The starting design was a 69-residue helical minibinder set against a DUF1801 domain-containing protein from Leptospira ognonensis. Every binding outcome described here came from computation, as did every structure; none was measured.

Target: MHKQTKMDLQNPMVAEVYFNYPVAIREKLLQLRALVLLVARQTEGVGRIEEGLRWGEPSFLTTESKSGSTIRVHTVKNHPNQYAMYFNCKTDLINRFHQKYPTKLKFSGNRAILFELDEEIPLEIVKECITEALTYNLKKSKK

Starting design: QLPKLTKKDLDAIFELFYGYPVSSPEFEKRFGKEELERFKNMSDEEILEKFSKLLGVTKEELLKIIKEQ

The binder's first helix lay across target Met7, Ala34 and Leu37, and the following loop and second helix met target Phe19. Its fourth and fifth helices covered target Ala34, Leu35 and Leu38, with backbone hydrogen bonds to target Gln31, Arg41 and Lys127. Each candidate carried binder replacements made in the parent sequence, the best design up to that point, and was compared with it.

The first candidate combined p.Val22Leu, p.Ile65Val and p.Glu68Lys. Val22 had no stable contact, Ile65 rested on target Leu38 with a backbone hydrogen bond to Arg41, and Glu68 grazed target Gln4. The modelled interface improved, and this became the parent sequence. Val65 kept the old contacts and added target Gln42, Lys68 hydrogen-bonded to the backbone of target Arg41, and Leu22 remained unengaged. Better anchoring of the fifth helix probably helped, though no replacement was isolated.

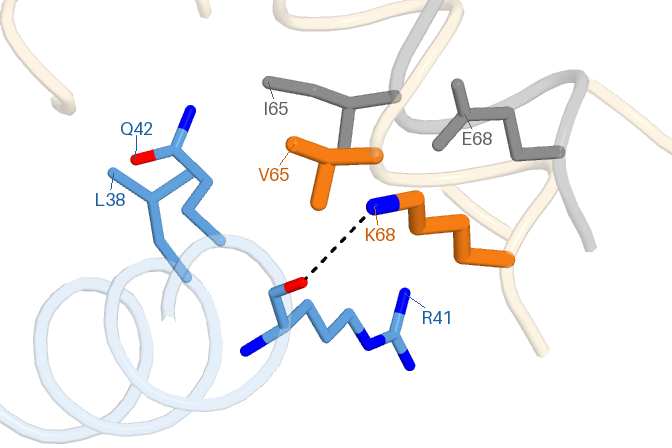
The p.Ile65Val and p.Glu68Lys replacements beside target Leu38, Arg41 and Gln42, with old side chains gray, new ones orange and target residues blue. The close-ups each come from a single predicted structure, whose polar contacts are dashed; a bond that most other predictions lack is treated as absent in the text.

Next, p.Ala12Glu and p.Lys53Phe changed residues that brushed target Met7 and Leu123, respectively. Predicted affinity was lower. Neither new side chain gained a hold, and although binder Phe17 reached target Gln31, binder Leu55 lost target Leu38, perhaps the costlier change.

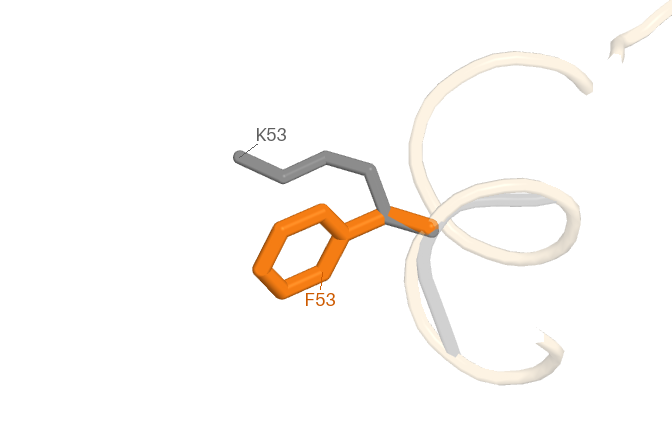
The p.Lys53Phe replacement, with no target residue near enough to draw.

Another candidate carried p.Tyr20Phe, p.Glu35Arg and p.Ile66Val. Tyr20 lay against target Leu9 and Phe19, Glu35 had no lasting contact, and Ile66 skimmed target Arg41. Predicted affinity was about the same, so the parent sequence stayed. Arg35 formed a salt bridge with target Glu27, Phe20 retained only Phe19, and Val66 lost touch.

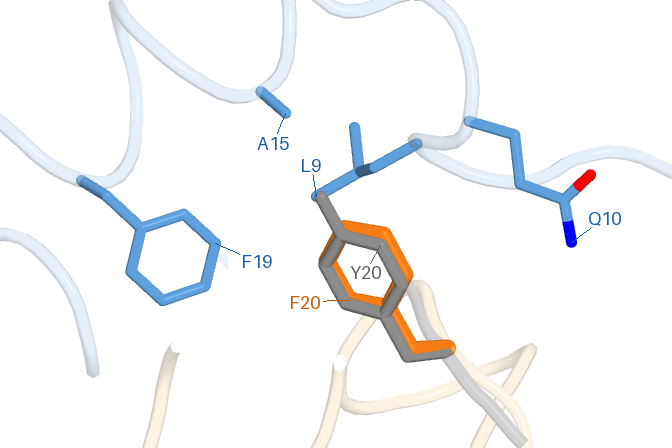
The p.Tyr20Phe replacement with target Leu9, Gln10, Ala15 and Phe19.

The p.Tyr20Phe and p.Glu35Arg pair was then joined by p.Phe31His, at a residue resting on target Phe19. The modelled interface was essentially unchanged. The salt bridge recurred, Phe20 kept both of tyrosine's partners, and His31 still met Phe19, suggesting that a smaller, more polar ring could serve there.

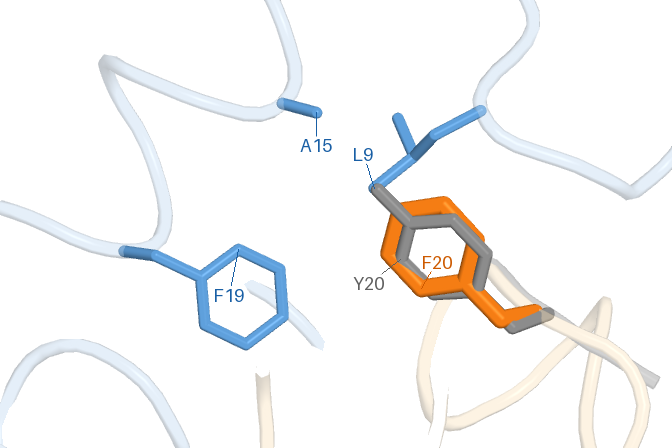
The p.Tyr20Phe replacement near target Leu9, Ala15 and Phe19.

Phe31 changed again in a candidate bearing p.Leu16Gln, p.Phe31Val and p.Leu55Ala. Leu16 sat against target Met7, Ala34 and Leu37, and Leu55 against target Ala34, Leu35 and Leu38. This was a far poorer predicted binder. Gln16 and Ala55 kept their backbone hydrogen bonds but lost the leucines' packing, and Val31 only grazed target Phe19 and Arg26. Binder Tyr18 gained target Glu27 and Leu30, and Gln16 bonded to the Ala34 backbone, but these apparently could not offset the lost hydrophobic burial.

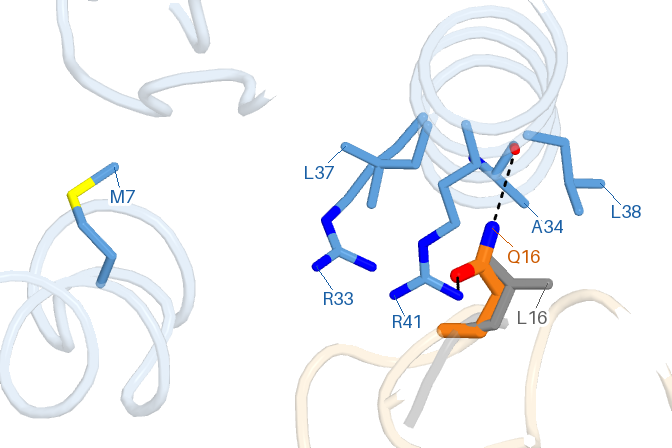
The p.Leu16Gln replacement among target Met7, Arg33, Ala34, Leu37, Leu38 and Arg41.

In the following candidate, p.Ala12Leu and p.Lys53Arg altered marginal contacts with target Met7 and Leu123, while p.Phe17Lys replaced the ring on target Ala34. By the model, it was much less likely to bind, and it could not be placed reliably on the target. Putting a charge against a nonpolar surface is a plausible cause, though the other replacements may have contributed.

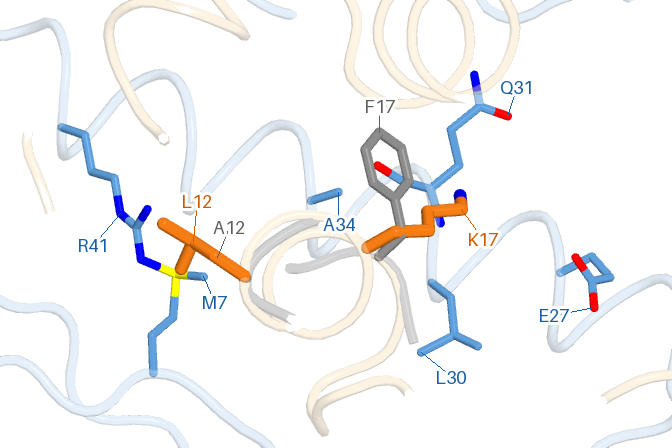
The p.Phe17Lys and p.Ala12Leu replacements, laid onto the parent sequence's pose, near target Met7, Leu30, Gln31 and Ala34.

Then p.Tyr20Phe and p.Glu35Arg were tried by themselves, again changing the ring on target Leu9 and Phe19 and the unengaged glutamate. Predicted affinity held level. Phe20 preserved the packing and Arg35 again paired with target Glu27. The tyrosine hydroxyl seemed dispensable, and the salt bridge may have earned little because water competes well for exposed charges.

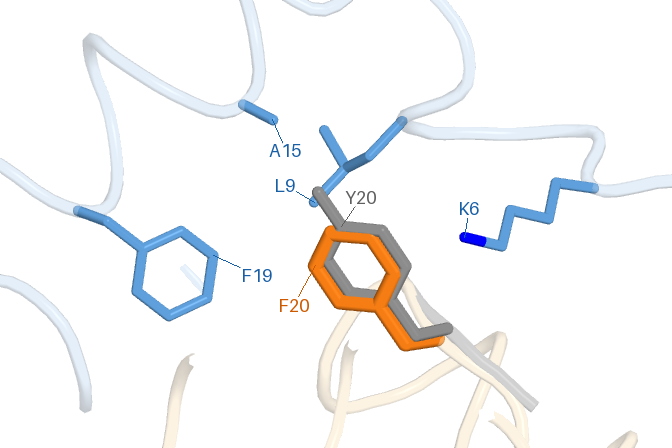
The p.Tyr20Phe replacement alongside target Lys6, Leu9, Ala15 and Phe19.

With p.Phe31Tyr, p.Lys53Leu and p.Ile66Gln, a candidate changed the ring on target Phe19 and slight contacts with target Leu123 and Arg41. The modelled interface deteriorated sharply. Tyr31 extended its reach to target Arg26 and Leu30, and the other new residues stayed peripheral, but binder Val65 lost target Leu38 and Gln42. The fifth helix may have been unseated.

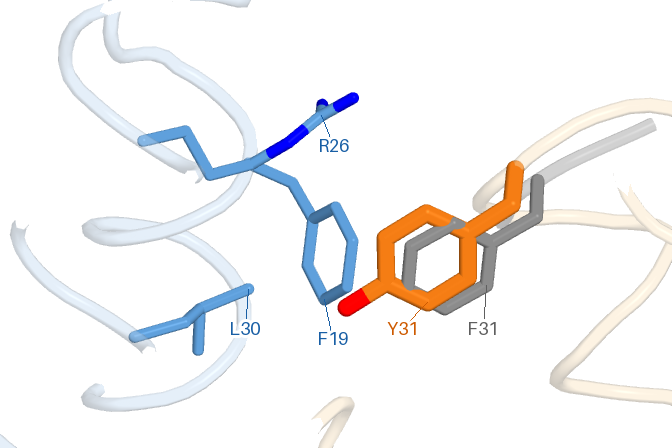
The p.Phe31Tyr replacement with target Phe19, Arg26 and Leu30.

The next set was p.Tyr20Phe, p.Gly56Gln and p.Ile66Tyr. Tyr20 touched target Leu9 and Phe19, the Gly56 backbone bonded to target Lys127, and Ile66 brushed target Arg41. Predicted affinity was much lower. Gln56 kept that bond and reached target Leu123 and Glu124, yet binder Leu16 lost target Ala34, Val65 lost target Gln42, and Phe20 lost Leu9. Since Phe20 had been tolerated, suspicion fell on the bulkier Tyr66 or the removal of glycine, which permits turns that other residues resist.

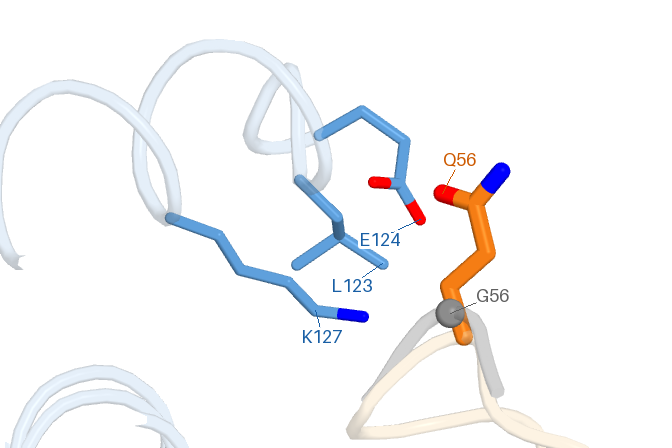
The p.Gly56Gln replacement beside target Leu123, Glu124 and Lys127.

A further candidate combined p.Phe17Tyr, p.Tyr18Phe and p.Leu55Pro. Phe17 and Leu55 both met target Ala34, the leucine also covering Leu35 and Leu38, while Tyr18 lightly touched target Leu9, Phe19 and Leu30. It proved a much poorer predicted binder, with no trustworthy placement. Proline was the likeliest cause, since it removes the leucine side chain and disrupts helical hydrogen bonding.

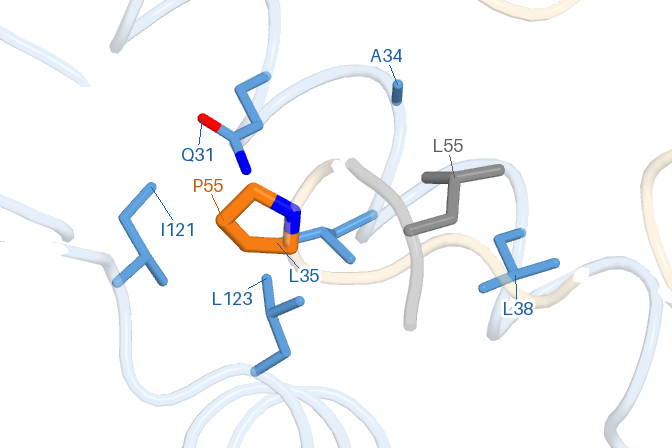
The p.Leu55Pro replacement, laid onto the parent sequence's pose, near target Gln31, Ala34, Leu35 and Leu38.

The replacements p.Arg30Thr and p.Phe31Tyr changed neighbors that both lay on target Phe19, with Arg30 also salt-bridged to target Glu16. The modelled interface deteriorated. Thr30 kept Phe19 but lacked the bridge, Tyr31 shifted to target Arg26, and binder Tyr20 slipped off Phe19. Thinner coverage of that ring may have been responsible.

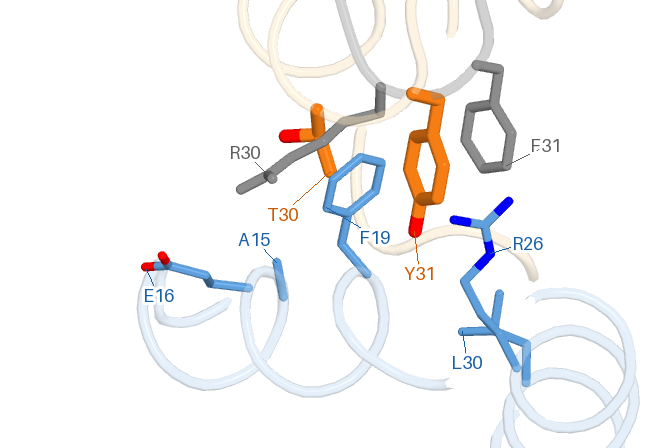
The p.Arg30Thr and p.Phe31Tyr replacements near target Ala15, Glu16, Phe19, Arg26 and Leu30.

Next came p.Leu16Asp, at the leucine spanning target Met7, Ala34 and Leu37, and p.Lys53Met, at the edge of target Leu123. The candidate was far less likely to bind, by the model. Met53 stayed marginal. Asp16 formed a salt bridge with target Arg41 but gave up the packing, and binder Val65 lost its hold on Arg41 and Gln42. As with glutamine, a polar bond seemed a poor exchange for leucine's nonpolar bulk.

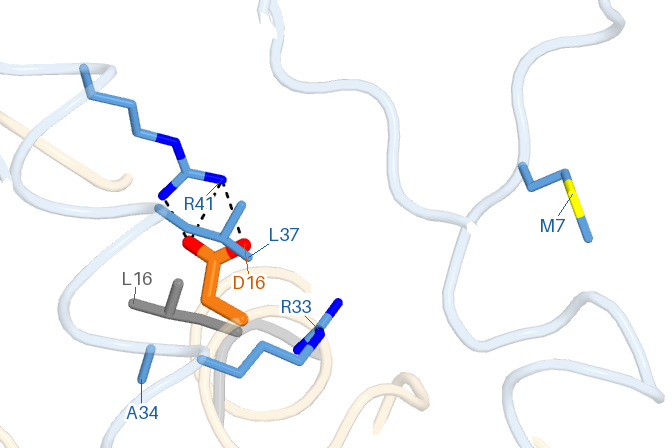
The p.Leu16Asp replacement among target Met7, Arg33, Ala34, Leu37 and Arg41.

Another candidate paired p.Glu26Asn, at a residue without a stable contact, with p.Arg30Tyr and p.Phe31His, at the residues on target Phe19. Predicted affinity hardly moved. Asn26 stayed unengaged, both new rings met Phe19, and Tyr30 traded the salt bridge with target Glu16 for a hydrogen bond. Reaching that glutamate may matter more than carrying a charge.

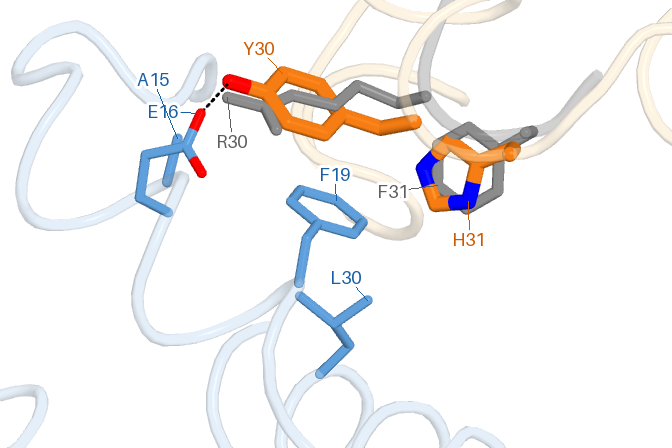
The p.Arg30Tyr and p.Phe31His replacements with target Ala15, Glu16, Phe19 and Leu30.

In the first helix, p.Leu16Val, p.Phe17Leu and p.Tyr18Leu shrank the residues on and around target Ala34 and Leu30. Predicted affinity was far lower. Val16 kept Ala34 but lost target Met7 and Leu37, and the new leucines made only glancing contacts. Hydrophobicity without enough reach appeared insufficient.

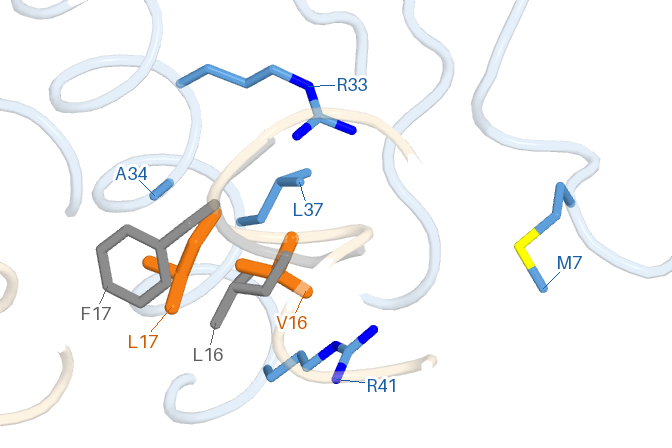
The p.Leu16Val and p.Phe17Leu replacements near target Met7, Arg33, Ala34, Leu37 and Arg41.

The candidate with p.Glu15Gln, p.Arg30Tyr and p.Ile66Val changed a glutamate lying on target Met7 and close to the like-charged Asp8, the arginine bridging to target Glu16, and the isoleucine skimming target Arg41. It was a comparable predicted binder, and the parent sequence stayed. Gln15 hydrogen-bonded to the Met7 and Asp8 backbone, and Tyr30 lay across target Ala15, Glu16 and Phe19. Such gains were perhaps cancelled as binder Leu16, Tyr20 and Val65 each shed some packing.

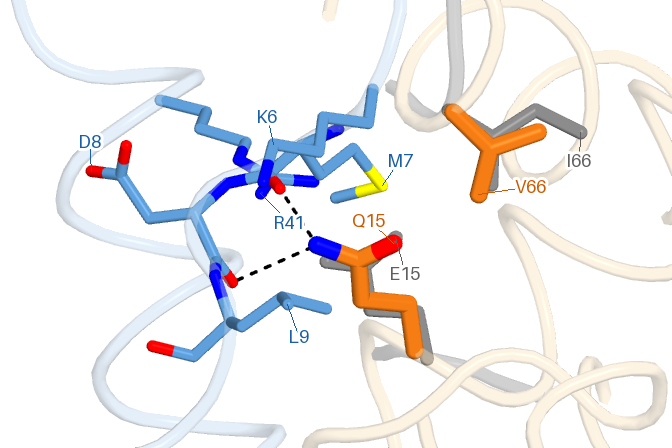
The p.Glu15Gln and p.Ile66Val replacements with target Lys6, Met7, Asp8, Leu9 and Arg41.

Then p.Pro3Tyr, at a residue with no steady partner, accompanied p.Phe31Val, at the ring on target Phe19. Predicted affinity was higher, and this became the parent sequence. Tyr3 remained unengaged and Val31 merely brushed Phe19, but binder Tyr18 settled against target Glu27 and Leu30, hydrogen-bonding to the glutamate. The same shift had accompanied Val31 earlier, suggesting that the smaller side chain made room for Tyr18, now with both leucines intact. A contribution from Tyr3 could not be excluded.

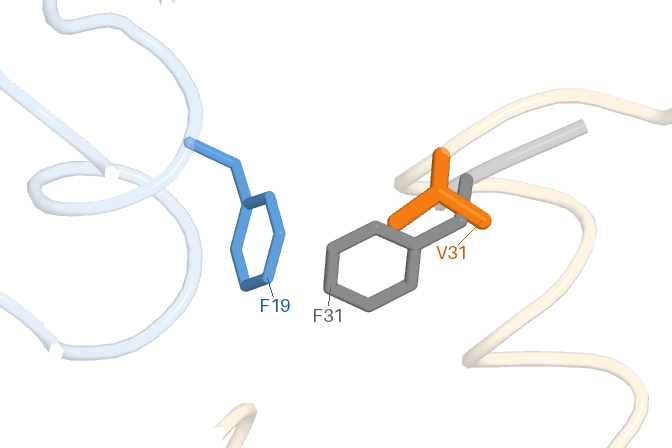
The p.Phe31Val replacement beside target Phe19.

On this background, p.Phe17Val and p.Tyr20Phe changed the ring on target Ala34 and the ring now on target Ala15 and Phe19. The modelled interface was about as good, and neither replacement was kept. Phe20 added target Gln10, while Val17 only grazed its surroundings, binder Leu16 lost target Met7, and Tyr18 lost its packing on target Glu27. The contacts did not explain why these losses cost so little.

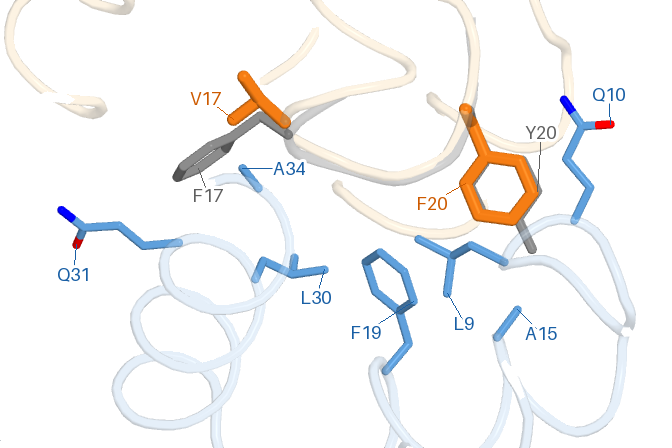
The p.Tyr20Phe and p.Phe17Val replacements near target Gln10, Ala15, Phe19, Leu30 and Ala34.

The best design carried p.Pro3Tyr, p.Val22Leu, p.Phe31Val, p.Ile65Val and p.Glu68Lys. It was a far better predicted binder than the starting design, with a confidently modelled interface.

Final design: QLYKLTKKDLDAIFELFYGYPLSSPEFEKRVGKEELERFKNMSDEEILEKFSKLLGVTKEELLKVIKKQ

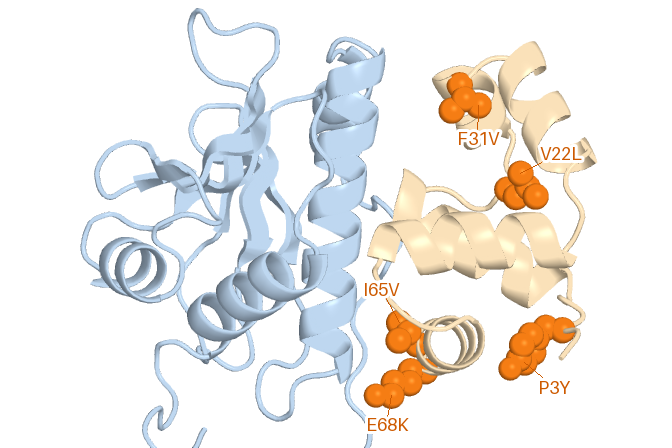
The final complex, with the target pale blue, the binder pale orange and side chains that differ from the start as orange spheres.

For this target, the predictions favored leucines at binder positions 16 and 55, covering the nonpolar strip of target Met7, Ala34, Leu35, Leu37 and Leu38. Every candidate that changed either fared far worse, although always with other replacements present. Position 17 accepted phenylalanine or valine. Around target Phe19, the predictions favored an aromatic ring at binder position 20, arginine or tyrosine at 30 to reach target Glu16, and valine at 31 with Tyr18 meeting target Glu27 and Leu30. They also favored retaining Gly56, with Val65 and Lys68 holding the fifth helix near target Arg41. They argued against shortened or polar substitutes for the leucines, proline at 55 and, more tentatively, lysine at 17 and tyrosine at 31. Added salt bridges brought no evident predicted gain and did not make up for lost hydrophobic packing.